The binder covers a patch of a bacterial 2Fe-2S iron-sulfur cluster binding domain, where a cysteine-rich loop lies beside a short helix. It is a 90-residue minibinder that meets this surface with its third and fourth helices.

Target sequence: MPQVTYIEHDGTEHRIELEPGQSVMQGAVNNNIPGIDADCGGECACATCHVYVEGDWLPRTGTPGEHEASMLSFAATAQPNSRLSCQIRMSEELDGLVVRLPEAQH

Starting binder: LAEELVRLYSVLSSRVRRRILRLARRVESEEIMEKVIIIVRYHAEREEERPDLRRFLRTRAMLYRVVARRAEGRDRRVFREFARVFRRLA

Structure prediction before any mutation:
């Protein structure tokens, strides 16, 4: 089963197996990983599922849609490797994906 | 832009839509308004014929709170009021 590593702001790592098709946000919420909220339930309306995609993984996660890019533009901590984790769906091609969690979800 | 946003809220009563229109017309930043429309349109295209209104209203209140945080001056106050309208309807 494909794996995602969530790195908390303090460096704590969580390696979680996700079924293909599950969102990266769902993996964090289902496993009580701190630093990812799902206030809007994955509707892409609140940016509380914001993550930084590590390294060469970023282009493999696809291109953010216009709505995701617009939502990210309202996030003060957004960086070039930012994605909304509710928009990243796990697949076998993403096995080993690494994301970092921002210190604050705003 | 204000009229475009209001058309995306067809599930709401005309009284609420008129309130939203009055608020939308007070927004000065076209850039922020365009981004808001992109996000709201995305959700409207995915809304079922009979959406869960409580979730719909709550999600919009959250969106407008986020937008208000990044807006400045009058626009900040307007988007805070947007958030308040949706929160109270939920």
């Amino acid at each position: 089963m494909p794996q995602v590593t969530y790195i908390e702001h303090d460096g704590t790592e969580h390696r979680i197996e996700l079924e293909p098709g599950q969102s990266v946000m769902q993996g964090a919420v289902n496993n009580n990983i701190p630093g990812i909220d799902a206030d809007c339930g994955g509707e892409c309306a609140c940016a509380t599922c914001h993550v930084y995609v590590e390294g060469d993984w970023l282009p493999r996660t696809g291109t953010p849609g216009e709505h995701e890019a617009s939502m990210l533009s309202f996030a003060a901590t957004a960086q070039p490797n930012s994605r909304l984790s509710c928009q990243i769906r796990m697949s076998e091609e993403l096995d080993g994906l690494v994301v970092r969690l921002p210190e604050a979800q705003h | 832009l204000a009229e475009e946003l209001v058309r995306l809220y067809s599930v709401l009563s005309s009284r609420v839509r008129r309130r939203i229109l009055r608020l939308a017309r007070r927004v000065e930043s076209e850039e922020i308004m365009e981004k808001v429309i992109i996000i709201v349109r995305y959700h409207a295209e995915r809304e079922e014929e009979r959406p869960d209104l409580r979730r719909f209203l709550r999600t919009r209140a959250m969106l407008y709170r986020v937008v208000a945080r990044r807006a400045e001056g009058r626009d900040r106050r307007v988007f805070r009021e947007f958030a308040r309208v949706f929160r109270r309807l939920a």

All structures here are computed, as is every verdict on whether binding rises, falls or holds; nothing is measured. Mutations are always in the binder, and each mutant is compared with the current lead, initially the starting design.

## Positions 37, 39 and 62

Is I37V/I39L/M62F a better binder, a worse one, or equivalent? Worse, by prediction. L39 keeps isoleucine's contacts with target S70, M71 and F74 and adds H67, while position 37 stays off the interface. F62 only grazes the target loop where methionine rested against D39 and C40, a possible source of the loss.

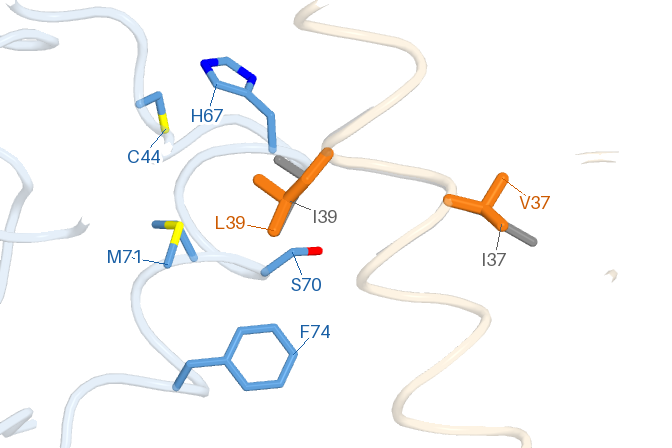
I39L and I37V near target H67, S70, M71 and F74, with old side chains gray, new ones orange and target residues blue. In every panel, a dashed line is a polar contact in that particular model; the text follows the consensus of the predictions, so the two can differ.

## Positions 59 and 70

Would T59R/R70I be worth keeping? No, predicted binding declines. Where threonine hardly reached the target, R59 forms a salt bridge with its E43 and a hydrogen bond to its C40 backbone. I70 still meets target F74. However, binder L63 loses its backbone hydrogen bond to target A45, and binder R55 stops packing on E43, so the long arginine may disturb the fit.

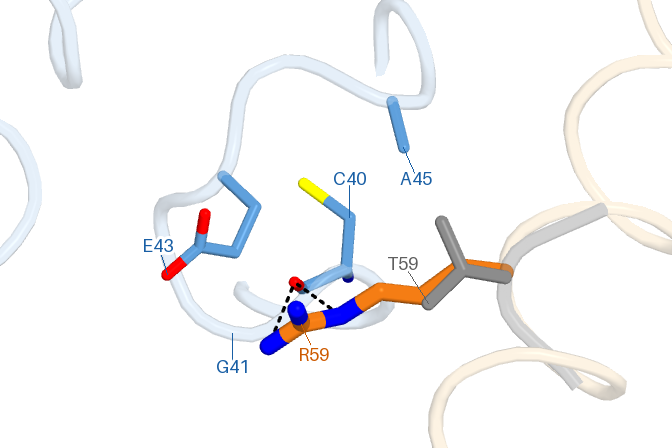
T59R with target C40, E43 and A45.

## Positions 32, 63 and 70

How does I32V/L63N/R70Q alter recognition of the target? Predicted recognition worsens sharply, and no reliable bound arrangement emerges. Binder I32 and R70 had rested on target F74, and L63 on target M71. Polar asparagine plausibly suits that methionine poorly, though any of the mutations could contribute.

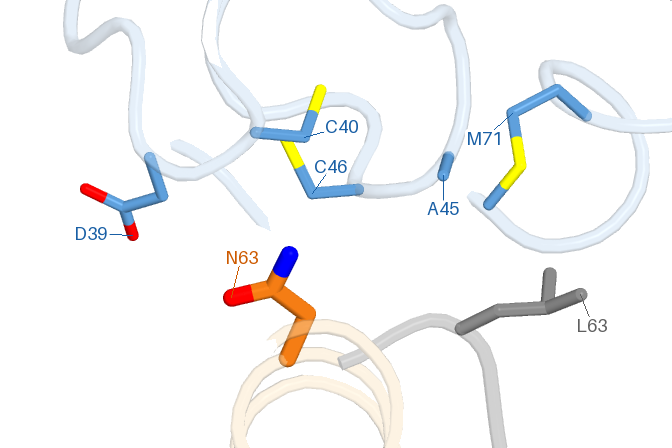
L63N laid onto the current lead's pose, near target A45 and M71.

## Positions 42, 66 and 69

Does Y42W/V66L/R69Q bind better, worse or equally well? About equally, in the model. W42 keeps tyrosine's packing on target H67, adds a hydrogen bond to it and reaches C44. L66 stays on target C46 but trades M71 for F74, and Q69 gives up arginine's hold on target H106. Gains and losses may cancel.

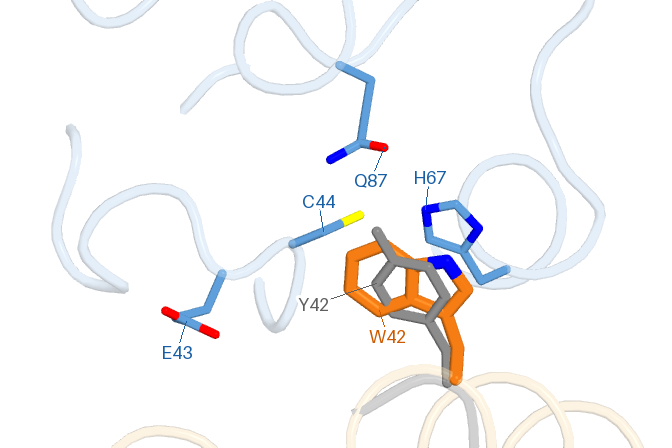
Y42W with target C44 and H67.

## Positions 42 and 70

Is there anything to gain from Y42H/R70F? Not especially; predicted binding barely changes. H42 preserves the packing on target H67 and adds a hydrogen bond, while F70 replaces arginine against target F74. Flat rings seem acceptable at both positions, although binder R55 and R69 lose some packing.

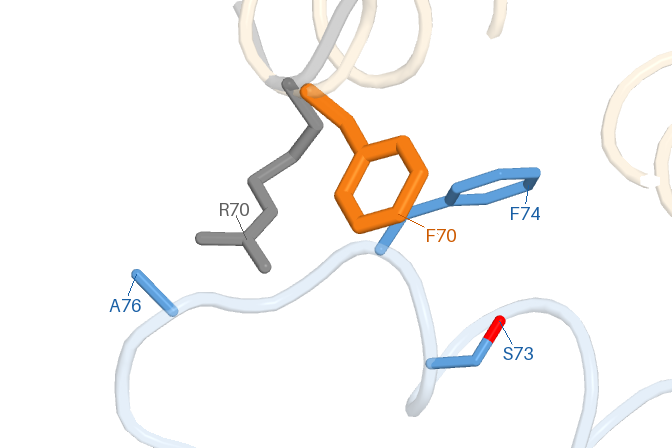
R70F with target S73, F74 and A76.

## Positions 63, 69 and 70

What does L63N/R69G/R70D do to recognition? It is predicted to worsen greatly, leaving the binder's placement uncertain. The original residues touched target M71, H106 and F74, respectively. Asparagine again replaces a hydrophobic side chain, glycine tends to loosen a helix, and aspartate is a poor partner for an aromatic face, so there are several suspects.

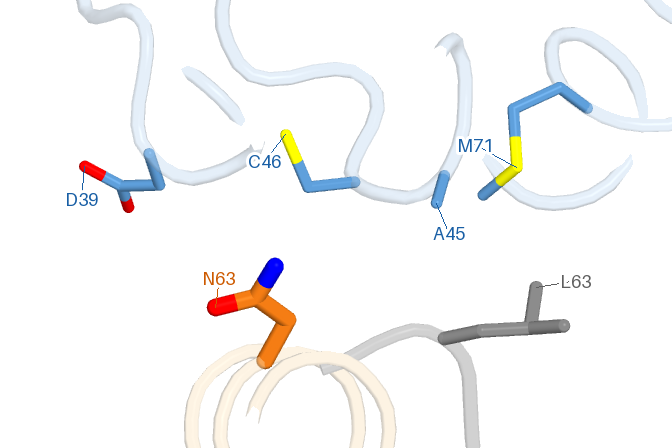
L63N superimposed on the current lead's pose, near target A45 and M71.

## Positions 36, 38 and 58

Where does V36L/I38E/R58H stand: better, worse or equivalent? Far worse by prediction, with no dependable docking. Binder V36 and R58 only brushed the target, but I38 lay against its E66 and H67. Glutamate there would bring like charges together, which may explain the loss.

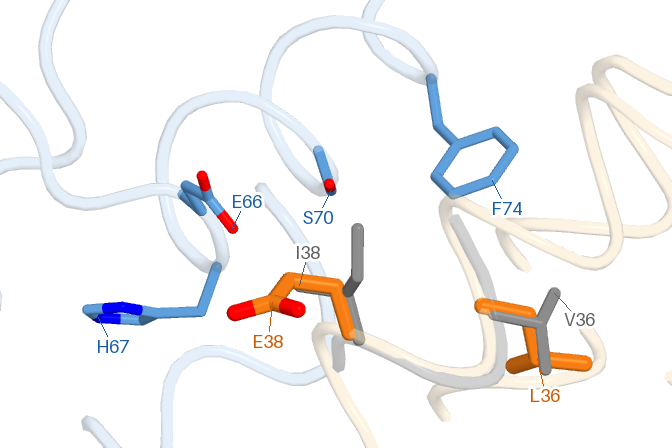
I38E and V36L with target E66, H67, S70 and F74.

## Positions 32, 39 and 69

Should we adopt I32F/I39M/R69H? No, computed binding declines. F32 still meets target F74, and M39 retains isoleucine's partners, target S70, M71 and F74. H69 lets go of target H106, but the earlier Q69 mutant did so with no net cost, so the contacts leave this result unexplained.

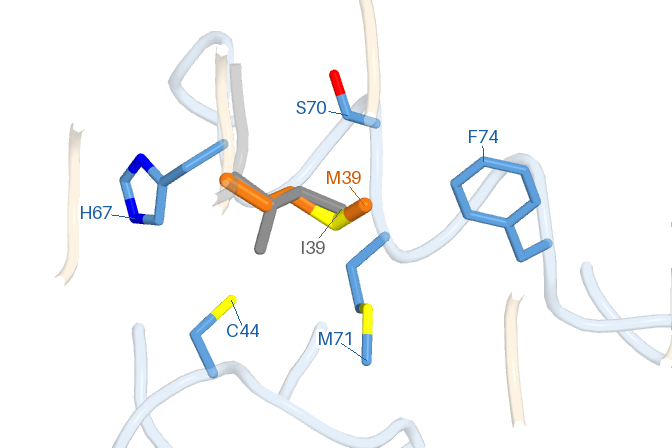
I39M with target S70, M71 and F74.

## Positions 32, 35 and 42

How does recognition respond to I32G/K35R/Y42E? It deteriorates badly in the prediction, and the complex cannot be placed with confidence. Glycine removes the side chain that covered target F74, and glutamate removes the ring against target H67. Arginine keeps lysine's charge but might not reproduce its hydrogen bond to target S73.

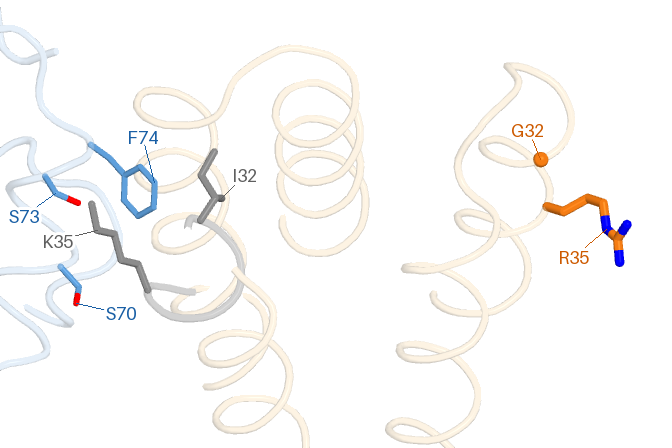
K35R and I32G laid onto the current lead's pose, near target S70, S73 and F74.

## Positions 48, 62 and 90

Is E48R/M62F/A90Q better, worse or equivalent? Better, by prediction, and it becomes the current lead. This time F62 sits against target D39 and C40, as methionine did; positions 48 and 90 make no lasting contact. Binder R46 takes over from R55 in the salt bridge to target E43. E48R adds positive charge that may suit this acidic surface, but no mutation can be credited alone.

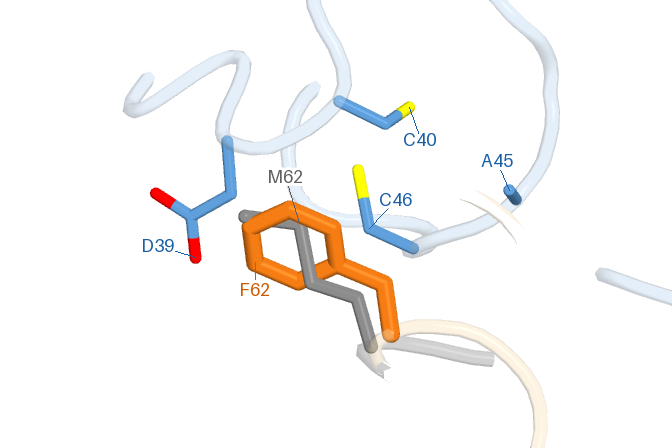
M62F with target D39, C40, A45 and C46.

## Positions 38, 43 and 63

Would I38V/H43T/L63F be worth carrying forward? No, modelled binding falls. The smaller V38 still touches target E66 and H67, but T43 lacks histidine's hydrogen bonds to the backbone of target E43 and C44. F63 keeps target M71 while losing the backbone bond to A45. Those missing bonds to the loop are a likely cost.

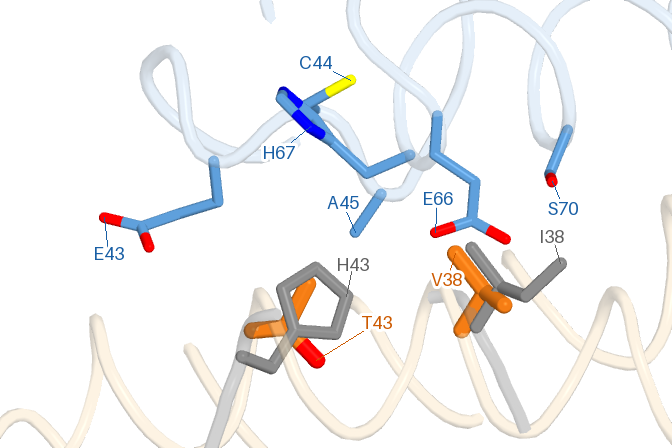
I38V and H43T with target E43, C44, A45, E66 and H67.

## Positions 38, 39 and 43

How does I38E/I39S/H43K affect recognition? Predicted recognition is much poorer, with no trustworthy bound structure. Glutamate again replaces the residue beside target E66, serine withdraws hydrophobic bulk from target M71 and F74, and flexible lysine replaces the histidine bonded to the target loop. Each could hurt.

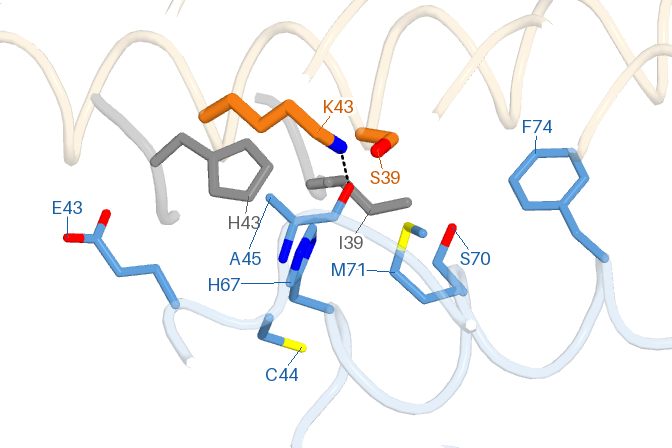
I39S and H43K with target E43, C44, M71 and F74.

## Positions 36 and 42

Does V36I/Y42Q come out ahead, behind or level? Behind, in the calculation. Position 36 has no stable contact either way, and Q42 still touches target H67. Since tryptophan and histidine were tolerated here, glutamine may lack the broad ring face that suits H67.

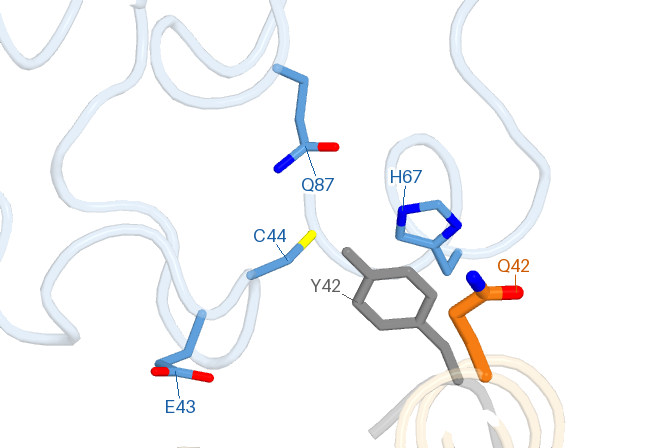
Y42Q with target C44 and H67.

## Positions 4, 10 and 61

Is E4R/S10G/A61K worth keeping? Yes, predicted binding improves, making this the current lead. None of these positions holds the target, before or after. Binder T59 gains packing on target E43, while binder H43 loses its bond to that residue and its packing on A45. The contacts do not explain the gain; added positive charge or a more comfortable loop at G10 might.

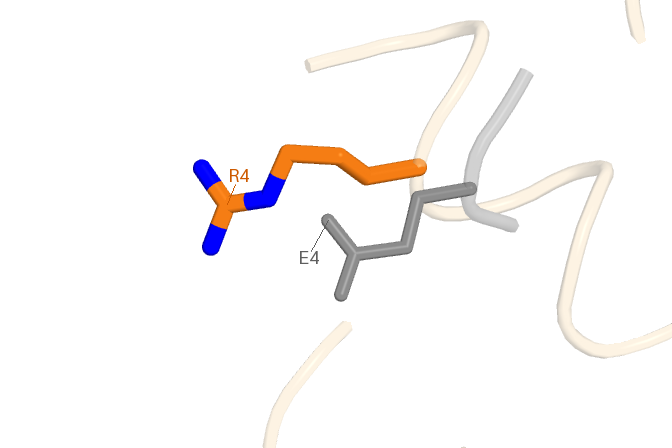
E4R, with no target residue near enough to draw.

## Positions 38, 67 and 70

What happens to recognition with I38F/V67A/R70S? It is predicted to worsen markedly. F38 adds target H67 to its contact with E66, but A67 scarcely reaches target F74, which valine covered. S70 of the binder still touches F74, whereas binder I32 leaves it and K35 loses packing on the target helix. Uncovering that aromatic ring is probably costly.

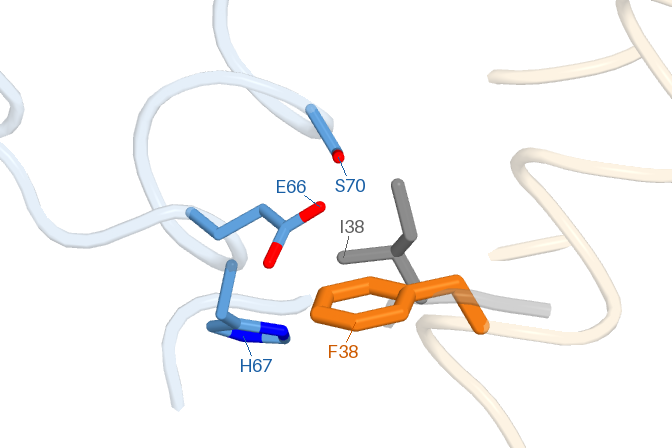
I38F with target E66, H67 and S70.

## Positions 39, 41 and 82

Is I39L/R41E/F82L an improvement, a setback or a draw? A predicted draw. L39 keeps target S70 and M71 but exchanges F74 for H67, and positions 41 and 82 make no persistent contact. Binder H43 recovers its contacts with target E43 and A45, without evident net benefit.

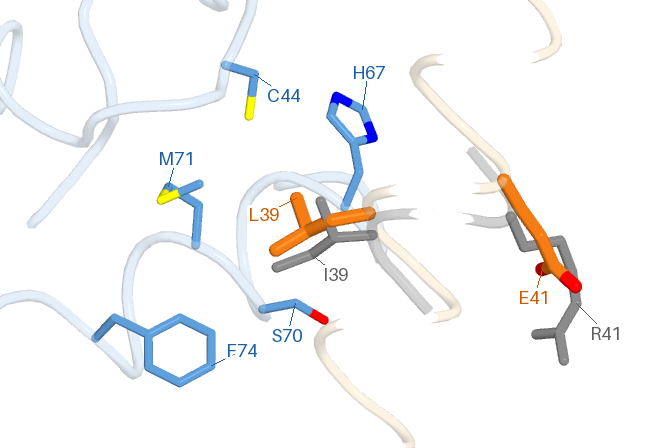
I39L and R41E with target H67, S70, M71 and F74.

## Positions 45, 47 and 60

Would E45K/E47Q/R60E earn its place? Not especially; computed binding hardly moves. These binder positions stay clear of the target, although binder Y42 reaches target C44 and H43 regains target E43 and A45. The mutant is more positive overall, so added charge does not guarantee a gain.

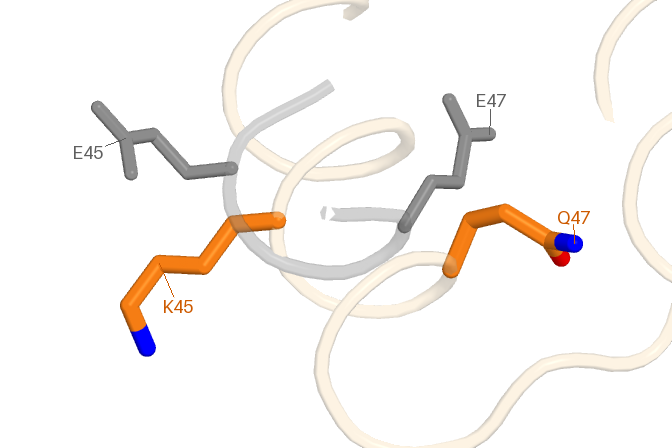
E45K and E47Q, with no target residue within drawing range.

## Positions 38, 43 and 58

How does I38Y/H43L/R58S change recognition? Modelled recognition suffers greatly. Y38 gains a hydrogen bond to target E66 and packing on H67. But L43, though touching target A45, cannot make histidine's bond to the C44 backbone, and S58 loses arginine's bond to the target D39 backbone. Anchoring the loop seems to matter more than the new contacts.

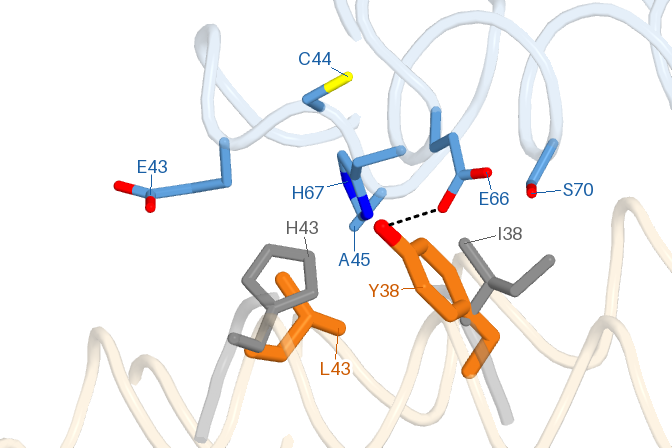
I38Y and H43L with target C44, A45, E66 and H67.

## Positions 13 and 39

Is S13L/I39L better, worse or equivalent? Better, by prediction, and it becomes the current lead. L39 adds target H67 while retaining S70, M71 and F74, and binder H43 regains target E43 and A45. L13, like the serine it replaces, lies off the interface. I39L has also appeared in a worse and an equivalent mutant, so any benefit appears to depend on context.

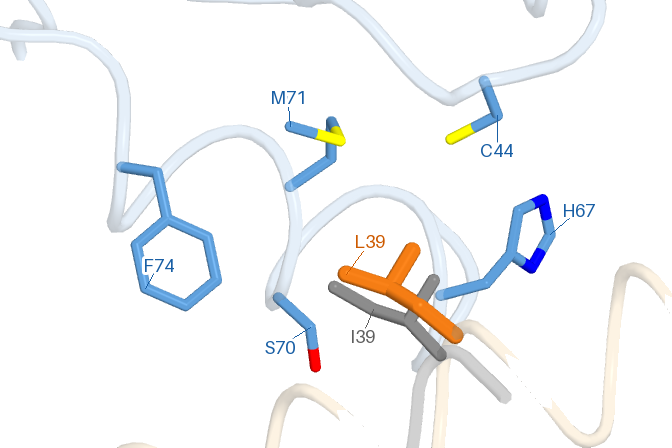
I39L with target H67, S70, M71 and F74.

## What the target wants

The best design combines E48R/M62F/A90Q, E4R/S10G/A61K and S13L/I39L. It is predicted to bind far better than the start, with a confidently modelled interface.

Final binder: LAERLVRLYGVLLSRVRRRILRLARRVESEEIMEKVIILVRYHAERERERPDLRRFLRTRKFLYRVVARRAEGRDRRVFREFARVFRRLQ

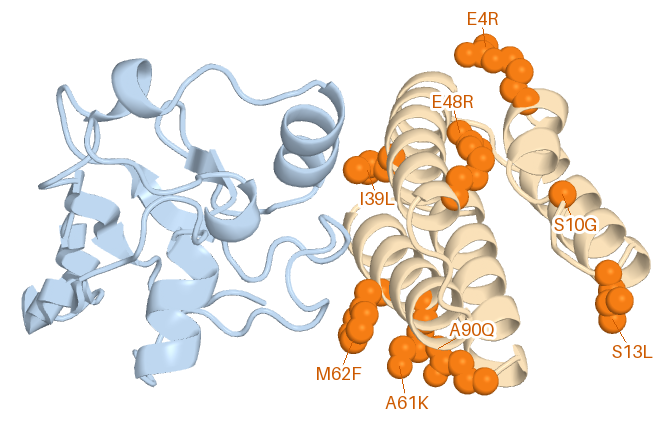
The final complex, target pale blue and binder pale orange, with side chains that differ from the start as orange spheres.

Because mutations came in groups, preferences at single positions are inferences. Against the target helix, the predictions favor hydrophobic cover for M71 and F74 from binder I32, L39, L63, V66 and V67, flanked by K35 and by arginine or phenylalanine at 70. They favor isoleucine at binder position 38, beside target E66, and a ring at 42, against target H67.

Along the target loop, they favor backbone hydrogen bonds from binder H43, R58 and L63, with F62 resting on target D39 and C40. Binder R41 and R46 supply salt bridges to target E66 and E43, while the contact from binder R69 appears dispensable.

The predictions argue against glutamate or a large ring at binder position 38, replacing H43, polar residues at 39 or 63, and stripping side-chain bulk from around target F74. They also give little reason to chase a new hydrogen bond or salt bridge at the expense of the existing hold on the loop.